# Nanobody variants against Ap4A hydrolase

The target is diadenosine tetraphosphate (Ap4A) hydrolase from Pseudomonadota: MSHGDFELDPRLATDSVFIADGPLSQVRLMDDRRYPWLVLVPRVAGVSEWLDLDGGQQRLLLAEINQAGALIRAQAGVEKLNIGALGNIVRQLHVHLVGRHAGDASWPGPVWGAGSAQRFDGEALAQEVERWRIALR

The starting binder is a nanobody: QLQLVESGGGLVQPGGSLRLSCEASGFPVSNLDDGWYRQAPGKQRELVAFITSGDITGYADSVKGRFTISRDNAKNTVYLQMNSLRPEDTAIYYCAADFWAGGGFIFYWGKGTPVTVSS

Predicted structure:
């Protein structure tokens, strides 16, 4: 019902790079080399929170969260997974998955609103996107 | 610090096989994400295969089914088994390692080992 009018929020488009399409969501890499950080953006127009999705969509999103989370936990140096959907500024529903470790830039606090993003160099970003794309297949 | 030394490259005929090795020192490979990249003359360096510290592997489409990445923690070595080699696999092959630490994403390259596939 909502698929036809989906448009990615410009702020998400600016701060992240497309990796792949999952069954429900775009999977995107946050352009921030401080953390292994993926964002899932359900391709459903007009939804701002988890509860706006129907039960079938919620099950698809959960499966996508589990897959992305497992990949993040498999990265060297990751000790803990943080999962969150905030949306106070960017209202479009998007779910963050962030790999954490003791001594990372914001430890033990949350990453949202903490410090400034450290963007990848362009070639490094392309390499990371390709690695994640292959890992998600 | 972390050092990566590749070996096993050489000249091989089409259809042949080679096994590349990447020996790490300074860190256990069990604590690294490892990958093999390649660069043919005049082309950009491209990812060939990776293995995470959590044992998730992945392969570029061009090599899937022909190449296998593996890790031997006791020897601190990552391998790339290359079967059914073709002339387009000719390149310098680089071992790489990465991990996440307090300063963010950390990445190291090896020196590379040349592979030539020709009649």
């Amino acid at each position: 019902m909502s698929h036809g009018d989906f448009e990615l929020d410009p702020r998400l488009a600016t701060d992240s790079v497309f990796i792949a399409d999952g069954p429900l969501s775009q999977v995107r890499l946050m352009d921030d080399r401080r953390y292994p950080w993926l964002v899932l953006v359900p391709r459903v127009a007009g939804v701002s929170e988890w509860l706006d999705l129907d039960g079938g969509q919620q099950r698809l999103l959960l499966a996508e969260i589990n897959q992305a989370g497992a990949l993040i936990r498999a990265q060297a140096g990751v000790e803990k997974l943080n999962i969150g959907a905030l949306g106070n500024i960017v209202r479009q529903l998007h779910v963050h998955l962030v790999g954490r470790h003791a001594g990372d830039a914001s430890w033990p606090g949350p990453v949202w609103g903490a410090g400034s993003a450290q963007r990848f160099d362009g070639e490094a970003l392309a390499q990371e996107v390709e690695r994640w794309r292959i890992a998600l297949r | 610090q972390l050092q990566l030394v590749e070996s096993g490259g050489g000249l091989v005929q089409p259809g042949g096989s080679l096994r590349l090795s990447c020996e790490a020192s300074g860190f256990p490979v069990s604590n690294l994400d490892d990958g093999w990249y390649r660069q043919a003359p005049g082309k950009q360096r491209e990812l060939v295969a990776f293995i995470t510290s959590g044992d998730i592997t992945g392969y570029a489409d061009s090599v899937k089914g022909r190449f296998t990445i593996s890790r031997d923690n006791a020897k601190n070595t990552v391998y790339l088994q290359m079967n059914s080699l073709r002339p387009e696999d000719t390149a310098i092959y680089y071992c790489a390692a990465d991990f996440w630490a307090g300063g963010g994403f950390i990445f190291y390259w090896g020196k590379g080992t040349p592979v030539t596939v020709s009649s």

The site combines helical target residues, including Leu71, Ala74, Arg131, Ile134 and Ala135, with loops around Arg33 to Pro36, Gln75 to Val78, and His101. Numbering runs sequentially along each chain and follows no antibody scheme.

All structures here are computed, and each outcome is a prediction drawn from the modeled interface, with nothing measured. Each candidate is built on and compared with the baseline, the best design so far.

## F99R

With F99R in CDR3, the candidate scores above the starting design and becomes the baseline. Phe99 rests against target Ala76, while Arg99 also reaches Gly77. The long, flexible side chain may follow this loop better than a rigid ring does.

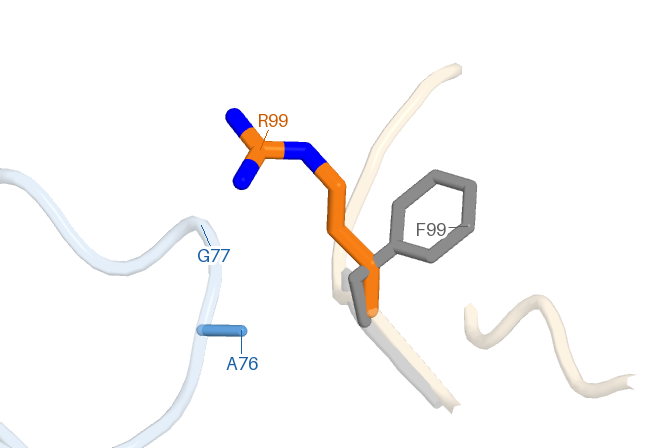
F99R beside target Ala76 and Gly77, with the old side chain gray, the new one orange and target residues blue. Here and below, any dashes link polar atoms that lie close in one sampled model; the description keeps to bonds found in a majority of the models.

## L32F+S53A

L32F+S53A, in CDR1 and CDR2, scores above the baseline and is carried forward. Binder position 32 only grazes target Ala76 with either side chain. Ala53 stays against that residue but gives up serine's hydrogen bonds to the target backbone at Ala74 and Ala76.

Elsewhere, binder Trp100 gains a hydrogen bond to target Gln75, and binder Asp98 no longer sits near the like charge of target Glu128. These shifts may outweigh the packing lost by binder Tyr37 and Arg99 against target Gln127 and Gly77, respectively. Neither change can take the credit alone.

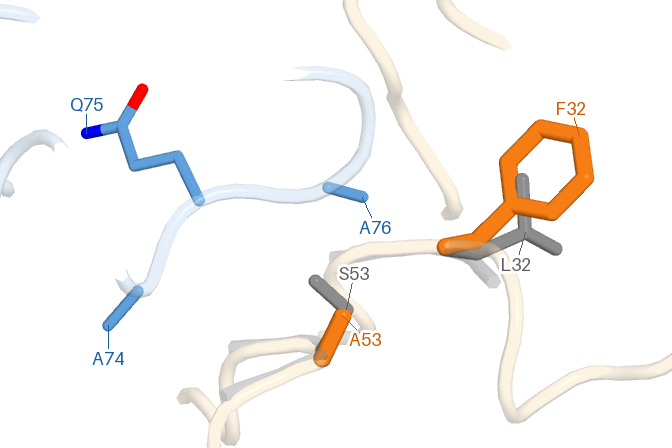
L32F+S53A near target Ala74, Gln75 and Ala76.

## T52Q+G103E

The candidate with T52Q+G103E scores below the baseline and is dropped. In CDR2, Gln52 still touches target Ala74 but lacks threonine's hydrogen bond to its backbone. In CDR3, Glu103 trades glycine's backbone hydrogen bonds with target His101 and Gly103 for contact with target Ala105. Either loss could explain the result.

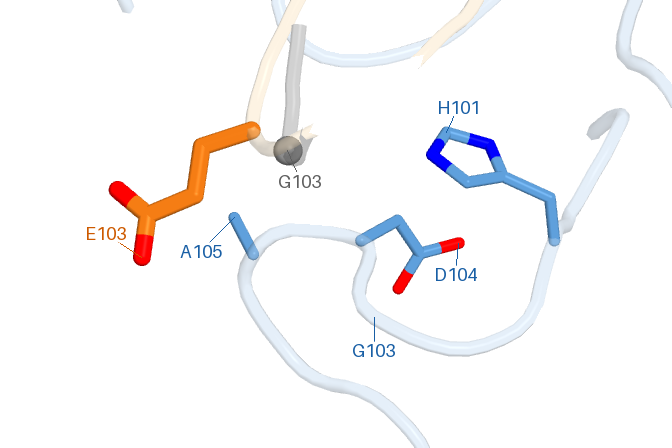
The binder's G103E near target His101, Gly103, Asp104 and Ala105.

## D34N

D34N scores about level with the baseline and is not kept. It removes a negative charge from CDR1, at a position where neither side chain makes lasting contact with the target.

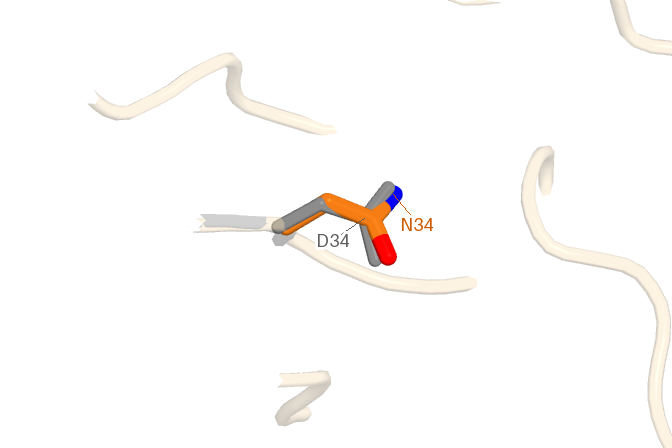
D34N, with no target residue close enough to draw.

## D33P+D98L

Together, D33P+D98L score far below the baseline. In CDR1, Asp33 lies against target Gln75 and Ala76 and hydrogen-bonds to the latter's backbone. Both it and CDR3 Asp98 form salt bridges with target Arg131. The candidate has no reliably modeled position on the target, plausibly because two nonpolar residues cannot replace this polar network.

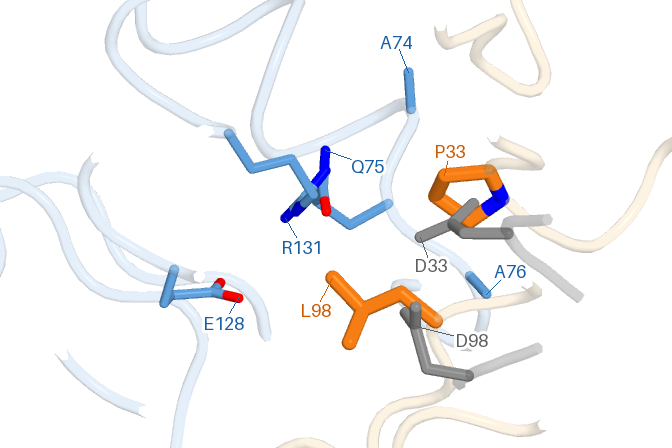
D33P+D98L among target Ala74, Gln75, Ala76, Glu128 and Arg131.

## F50Y

Adding a hydroxyl in CDR2 through F50Y gives a candidate that scores below the baseline. Phe50 covers target Arg131, Ile134 and Ala135. Tyr50 keeps the arginine contact and adds a hydrogen bond to it, but loses the two nonpolar partners. Hydrophobic coverage appears to be worth more than that bond, even with a new contact between binder Leu47 and target Glu130.

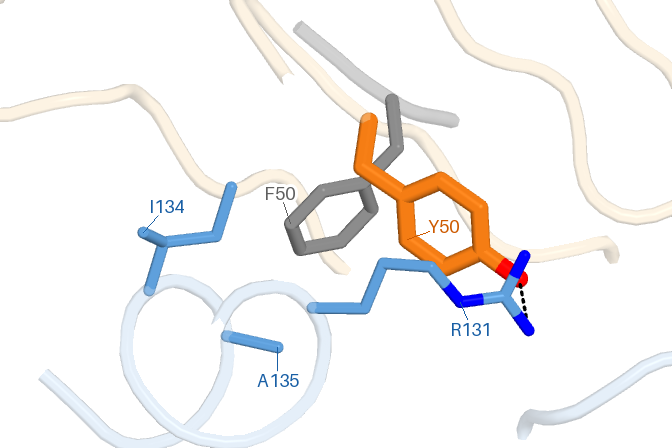
F50Y beside target Arg131, Ile134 and Ala135.

## A101Q

After A101Q, the design scores much like the baseline, which stays in place. Both alanine and glutamine at this CDR3 position merely brush target His101, so the longer side chain seems to find nothing more to hold.

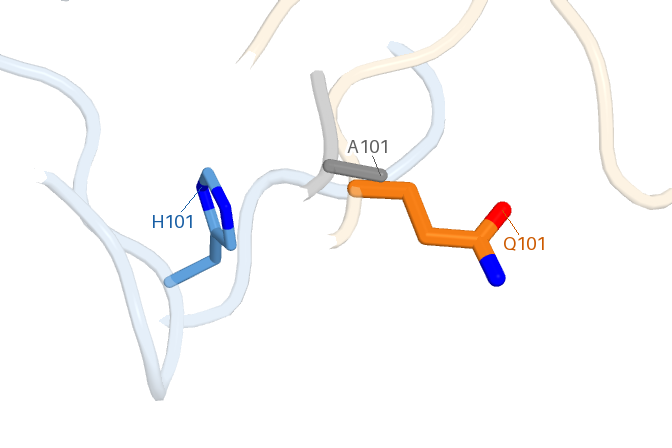
The binder's A101Q near target His101.

## Y59F

Y59F in CDR2 scores on a par with the baseline and is set aside. Tyr59 hydrogen-bonds through its backbone to target Arg137, whereas Phe59 shows only a light touch on target Ile134. The missing hydroxyl is not part of that bond, but the contacts do not explain why losing the bond has so little effect.

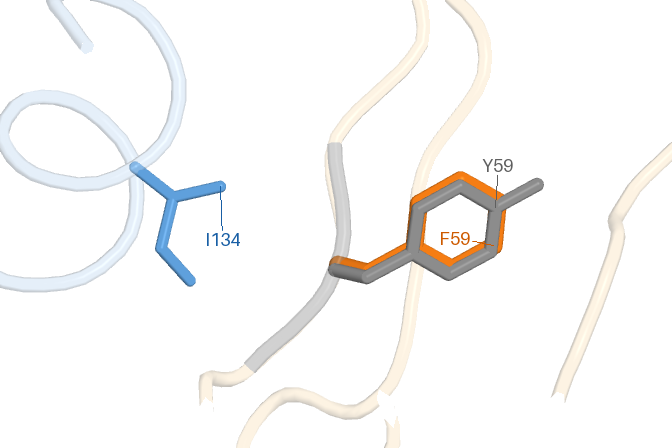
Y59F near target Ile134.

## F50Y+W100L

Combining F50Y+W100L yields a design that scores far below the baseline. Trp100 in CDR3 spreads across target Arg33 to Pro36 and Gly77, hydrogen-bonds to Gln75 and pairs backbones with Ala76. The candidate cannot be placed with confidence. Since F50Y alone costs less, the smaller Leu100 probably adds a loss of its own.

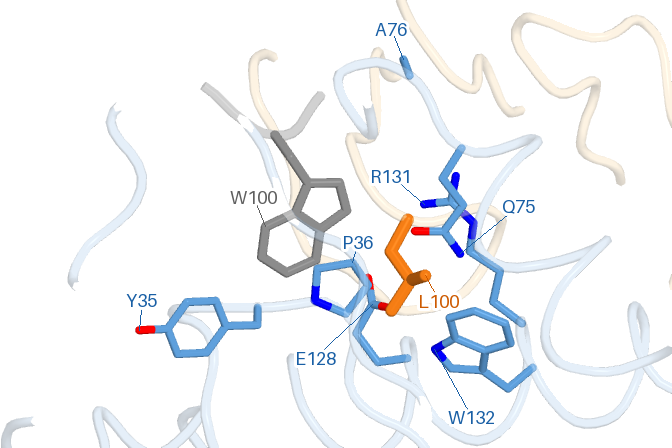
W100L laid onto the earlier design's pose, near target residues including Tyr35, Pro36, Gln75 and Ala76.

## G58A

G58A scores above the baseline and replaces it. Gly58 in CDR2 hardly reaches target Ile134, while Ala58 settles against both Ile134 and Ala135. The added methyl probably extends the nonpolar patch formed by binder Phe50. Binder Ala53 also gains a backbone-to-backbone hydrogen bond with target Ala74.

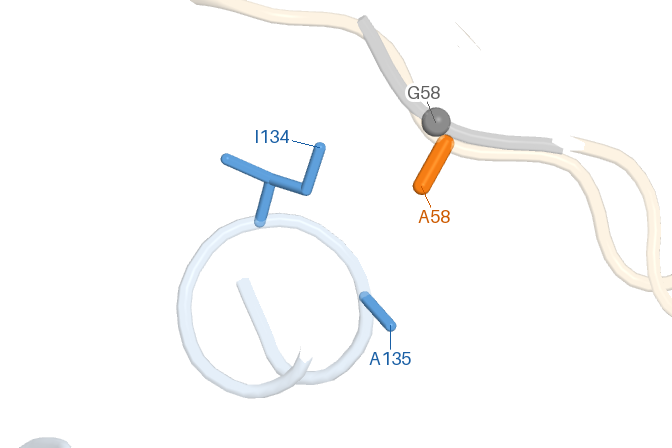
G58A beside target Ile134 and Ala135.

## D34N with Ala58 present

On the updated design, D34N scores below the baseline. Binder position 34 again has no consistent target partner, so the contacts do not explain the drop. A change that is neutral in one background need not be neutral in another.

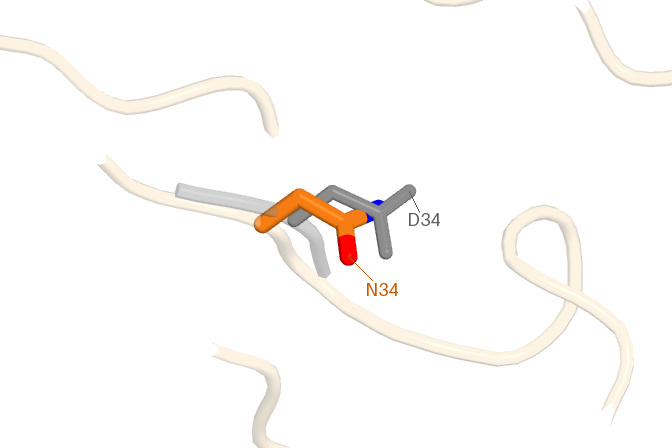
D34N, with no target residue within drawing range.

## T52S+G102E

The pair T52S+G102E scores far below the baseline. Binder Ser52 preserves threonine's packing and hydrogen bond at target Ala74, and CDR3 Glu102, like the glycine, only skims target His101 and Gly103. Binder Ala101 gains a backbone hydrogen bond to target His101, while framework Asp61 loses its salt bridge with target Arg133.

These differences hardly account for so large a fall. CDR3 may need glycine's flexibility, but the two changes are not tested separately.

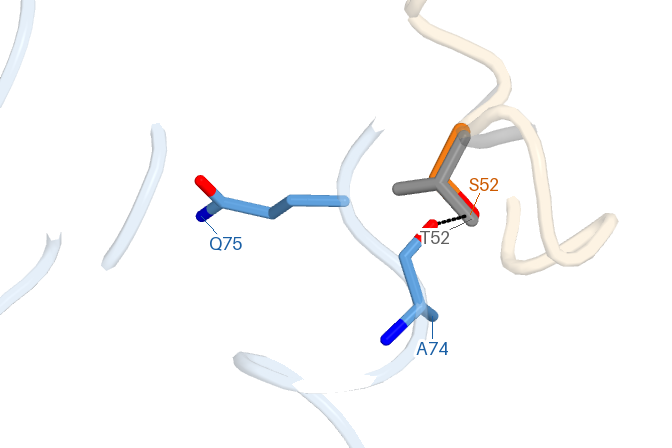
T52S beside target Ala74 and Gln75.

## D33G+G104N

With D33G+G104N, the candidate scores far below the baseline. Binder Gly33 retains only a faint contact with target Ala76, losing aspartate's packing, hydrogen bond and salt bridge, and binder Trp100 comes away from target Gly77.

In return, CDR3 Asn104 packs against and hydrogen-bonds to target Arg33, where glycine had no lasting partner. Binder Leu47 and Phe105 also pick up target Glu130 and Glu128, respectively. These new contacts apparently cannot offset the losses.

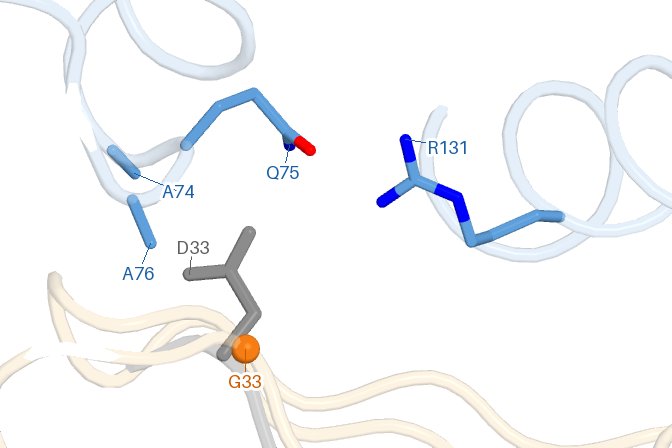
D33G near target Ala74, Gln75, Ala76 and Arg131.

## D33I

On its own, D33I scores far below the baseline, and no dependable complex is modeled. This isolates binder position 33. Branched, nonpolar isoleucine can neither hydrogen-bond through its side chain to target Ala76 nor pair with target Arg131, which is a likely cause.

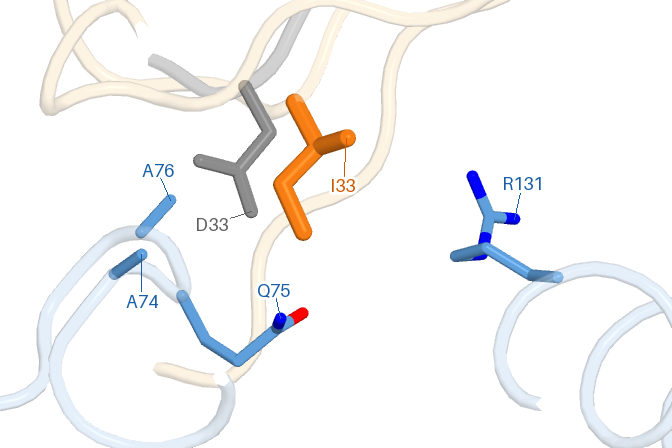
D33I near target Ala74, Gln75, Ala76 and Arg131.

## T57I

T57I roughly ties with the baseline and is not adopted. Although its CDR2 neighbors Ile56 and Ala58 meet the target, position 57 makes no persistent contact as either threonine or isoleucine.

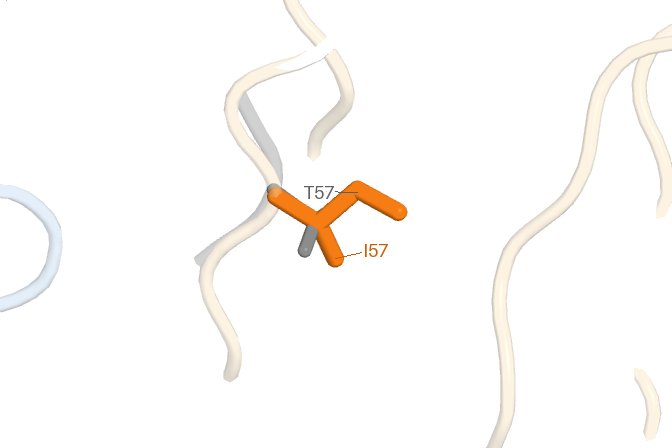
T57I, with no target residue near enough to show.

## D33Y

The D33Y candidate scores far below the baseline, and its placement on the target is uncertain. Tyrosine can form hydrogen bonds, but it is bulky and uncharged. Taken with isoleucine, it suggests that the space by target Gln75, Ala76 and Arg131 suits a short acidic side chain.

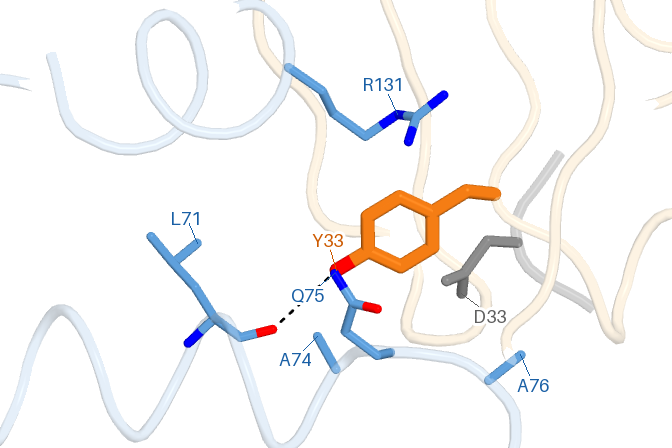
D33Y among target Leu71, Ala74, Gln75, Ala76 and Arg131.

## W100D

W100D leaves the design scoring far below the baseline, without a trustworthy bound arrangement. In the baseline, binder Trp100 lies across target Arg34, Tyr35, Pro36 and Gly77 and hydrogen-bonds to Gln75. Despite the nearby target arginines, a small acid seems unable to stand in for that broad ring.

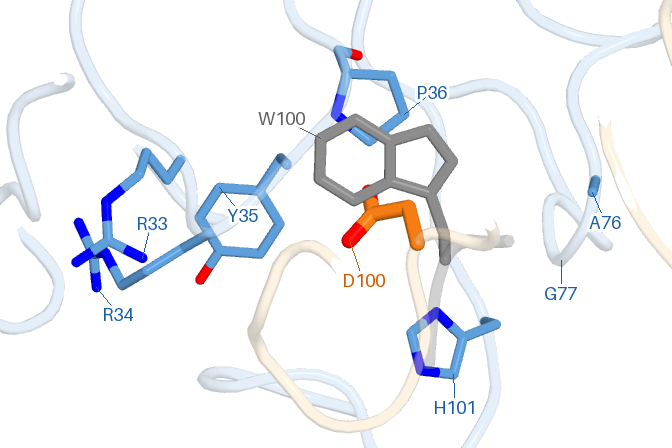
W100D near target Arg33 to Pro36, Ala76, Gly77 and His101.

## F105L+F107S

F105L+F107S scores above the baseline, and both CDR3 changes are kept. Phe105 just grazes target Arg131, while Leu105 and both residues at binder position 107 lack steady contacts. The gains appear elsewhere: framework Gln44 meets target Glu123, the framework Arg45 backbone hydrogen-bonds to target Gln127, and binder Arg99 regains target Gly77. Removing the rings may let the nanobody settle differently, though neither change is isolated.

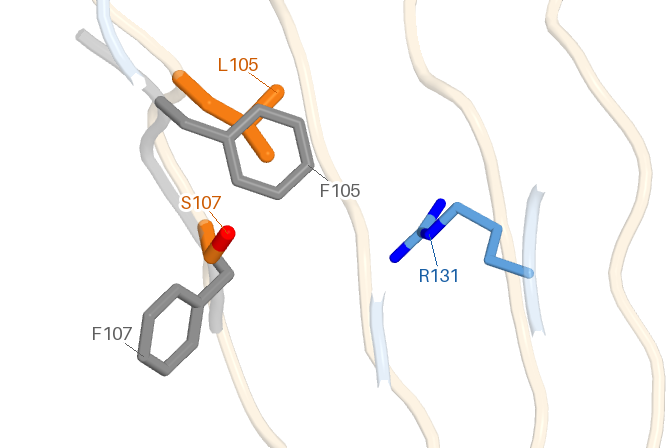
F105L+F107S near target Arg131.

## The resulting design

The best design carries F99R+L32F+S53A+G58A+F105L+F107S. It scores far above the start, and its interface is predicted with confidence.

Its sequence is: QLQLVESGGGLVQPGGSLRLSCEASGFPVSNFDDGWYRQAPGKQRELVAFITAGDITAYADSVKGRFTISRDNAKNTVYLQMNSLRPEDTAIYYCAADRWAGGGLISYWGKGTPVTVSS

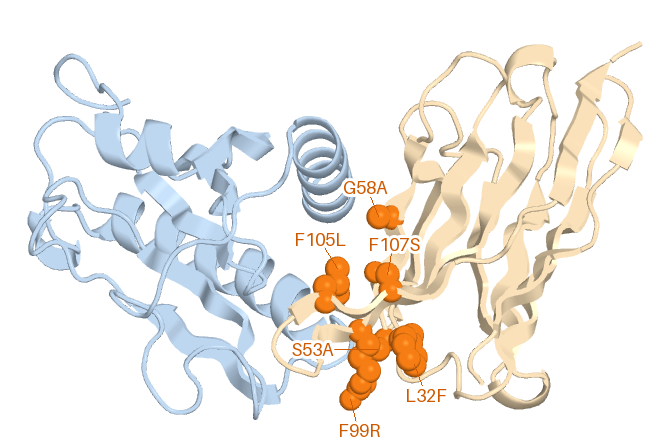
The final complex, with the target pale blue, the binder pale orange and the side chains that differ from the start as orange spheres.

## What this target wants from a binder

The predictions favor a short acid at binder position 33, against target Gln75 and Ala76, and a large aromatic at position 100, spanning the target loops around Pro36 and Gly77. Every candidate that replaces Asp33 or Trp100 scores far below its baseline. At binder position 99, arginine is preferred to phenylalanine.

Over target Ile134 and Ala135, the models favor nonpolar residues, with Phe50 ahead of tyrosine and Ala58 ahead of glycine. The best design also has hydrogen bonds from binder Thr52, Ala53 and Gly54 to the backbone of target Ala74. Its Asp98 and Asp61 pair with target arginines, although neither acid is tested alone.

The predictions argue against trading hydrophobic coverage for a hydrogen bond at binder position 50 and, more tentatively, against glutamate in place of binder Gly102 or Gly103, each tried only alongside a change to Thr52. Positions with little direct contact still deserve checking: the models favor keeping binder Asp34 once Ala58 is present, and trimming binder positions 105 and 107 together.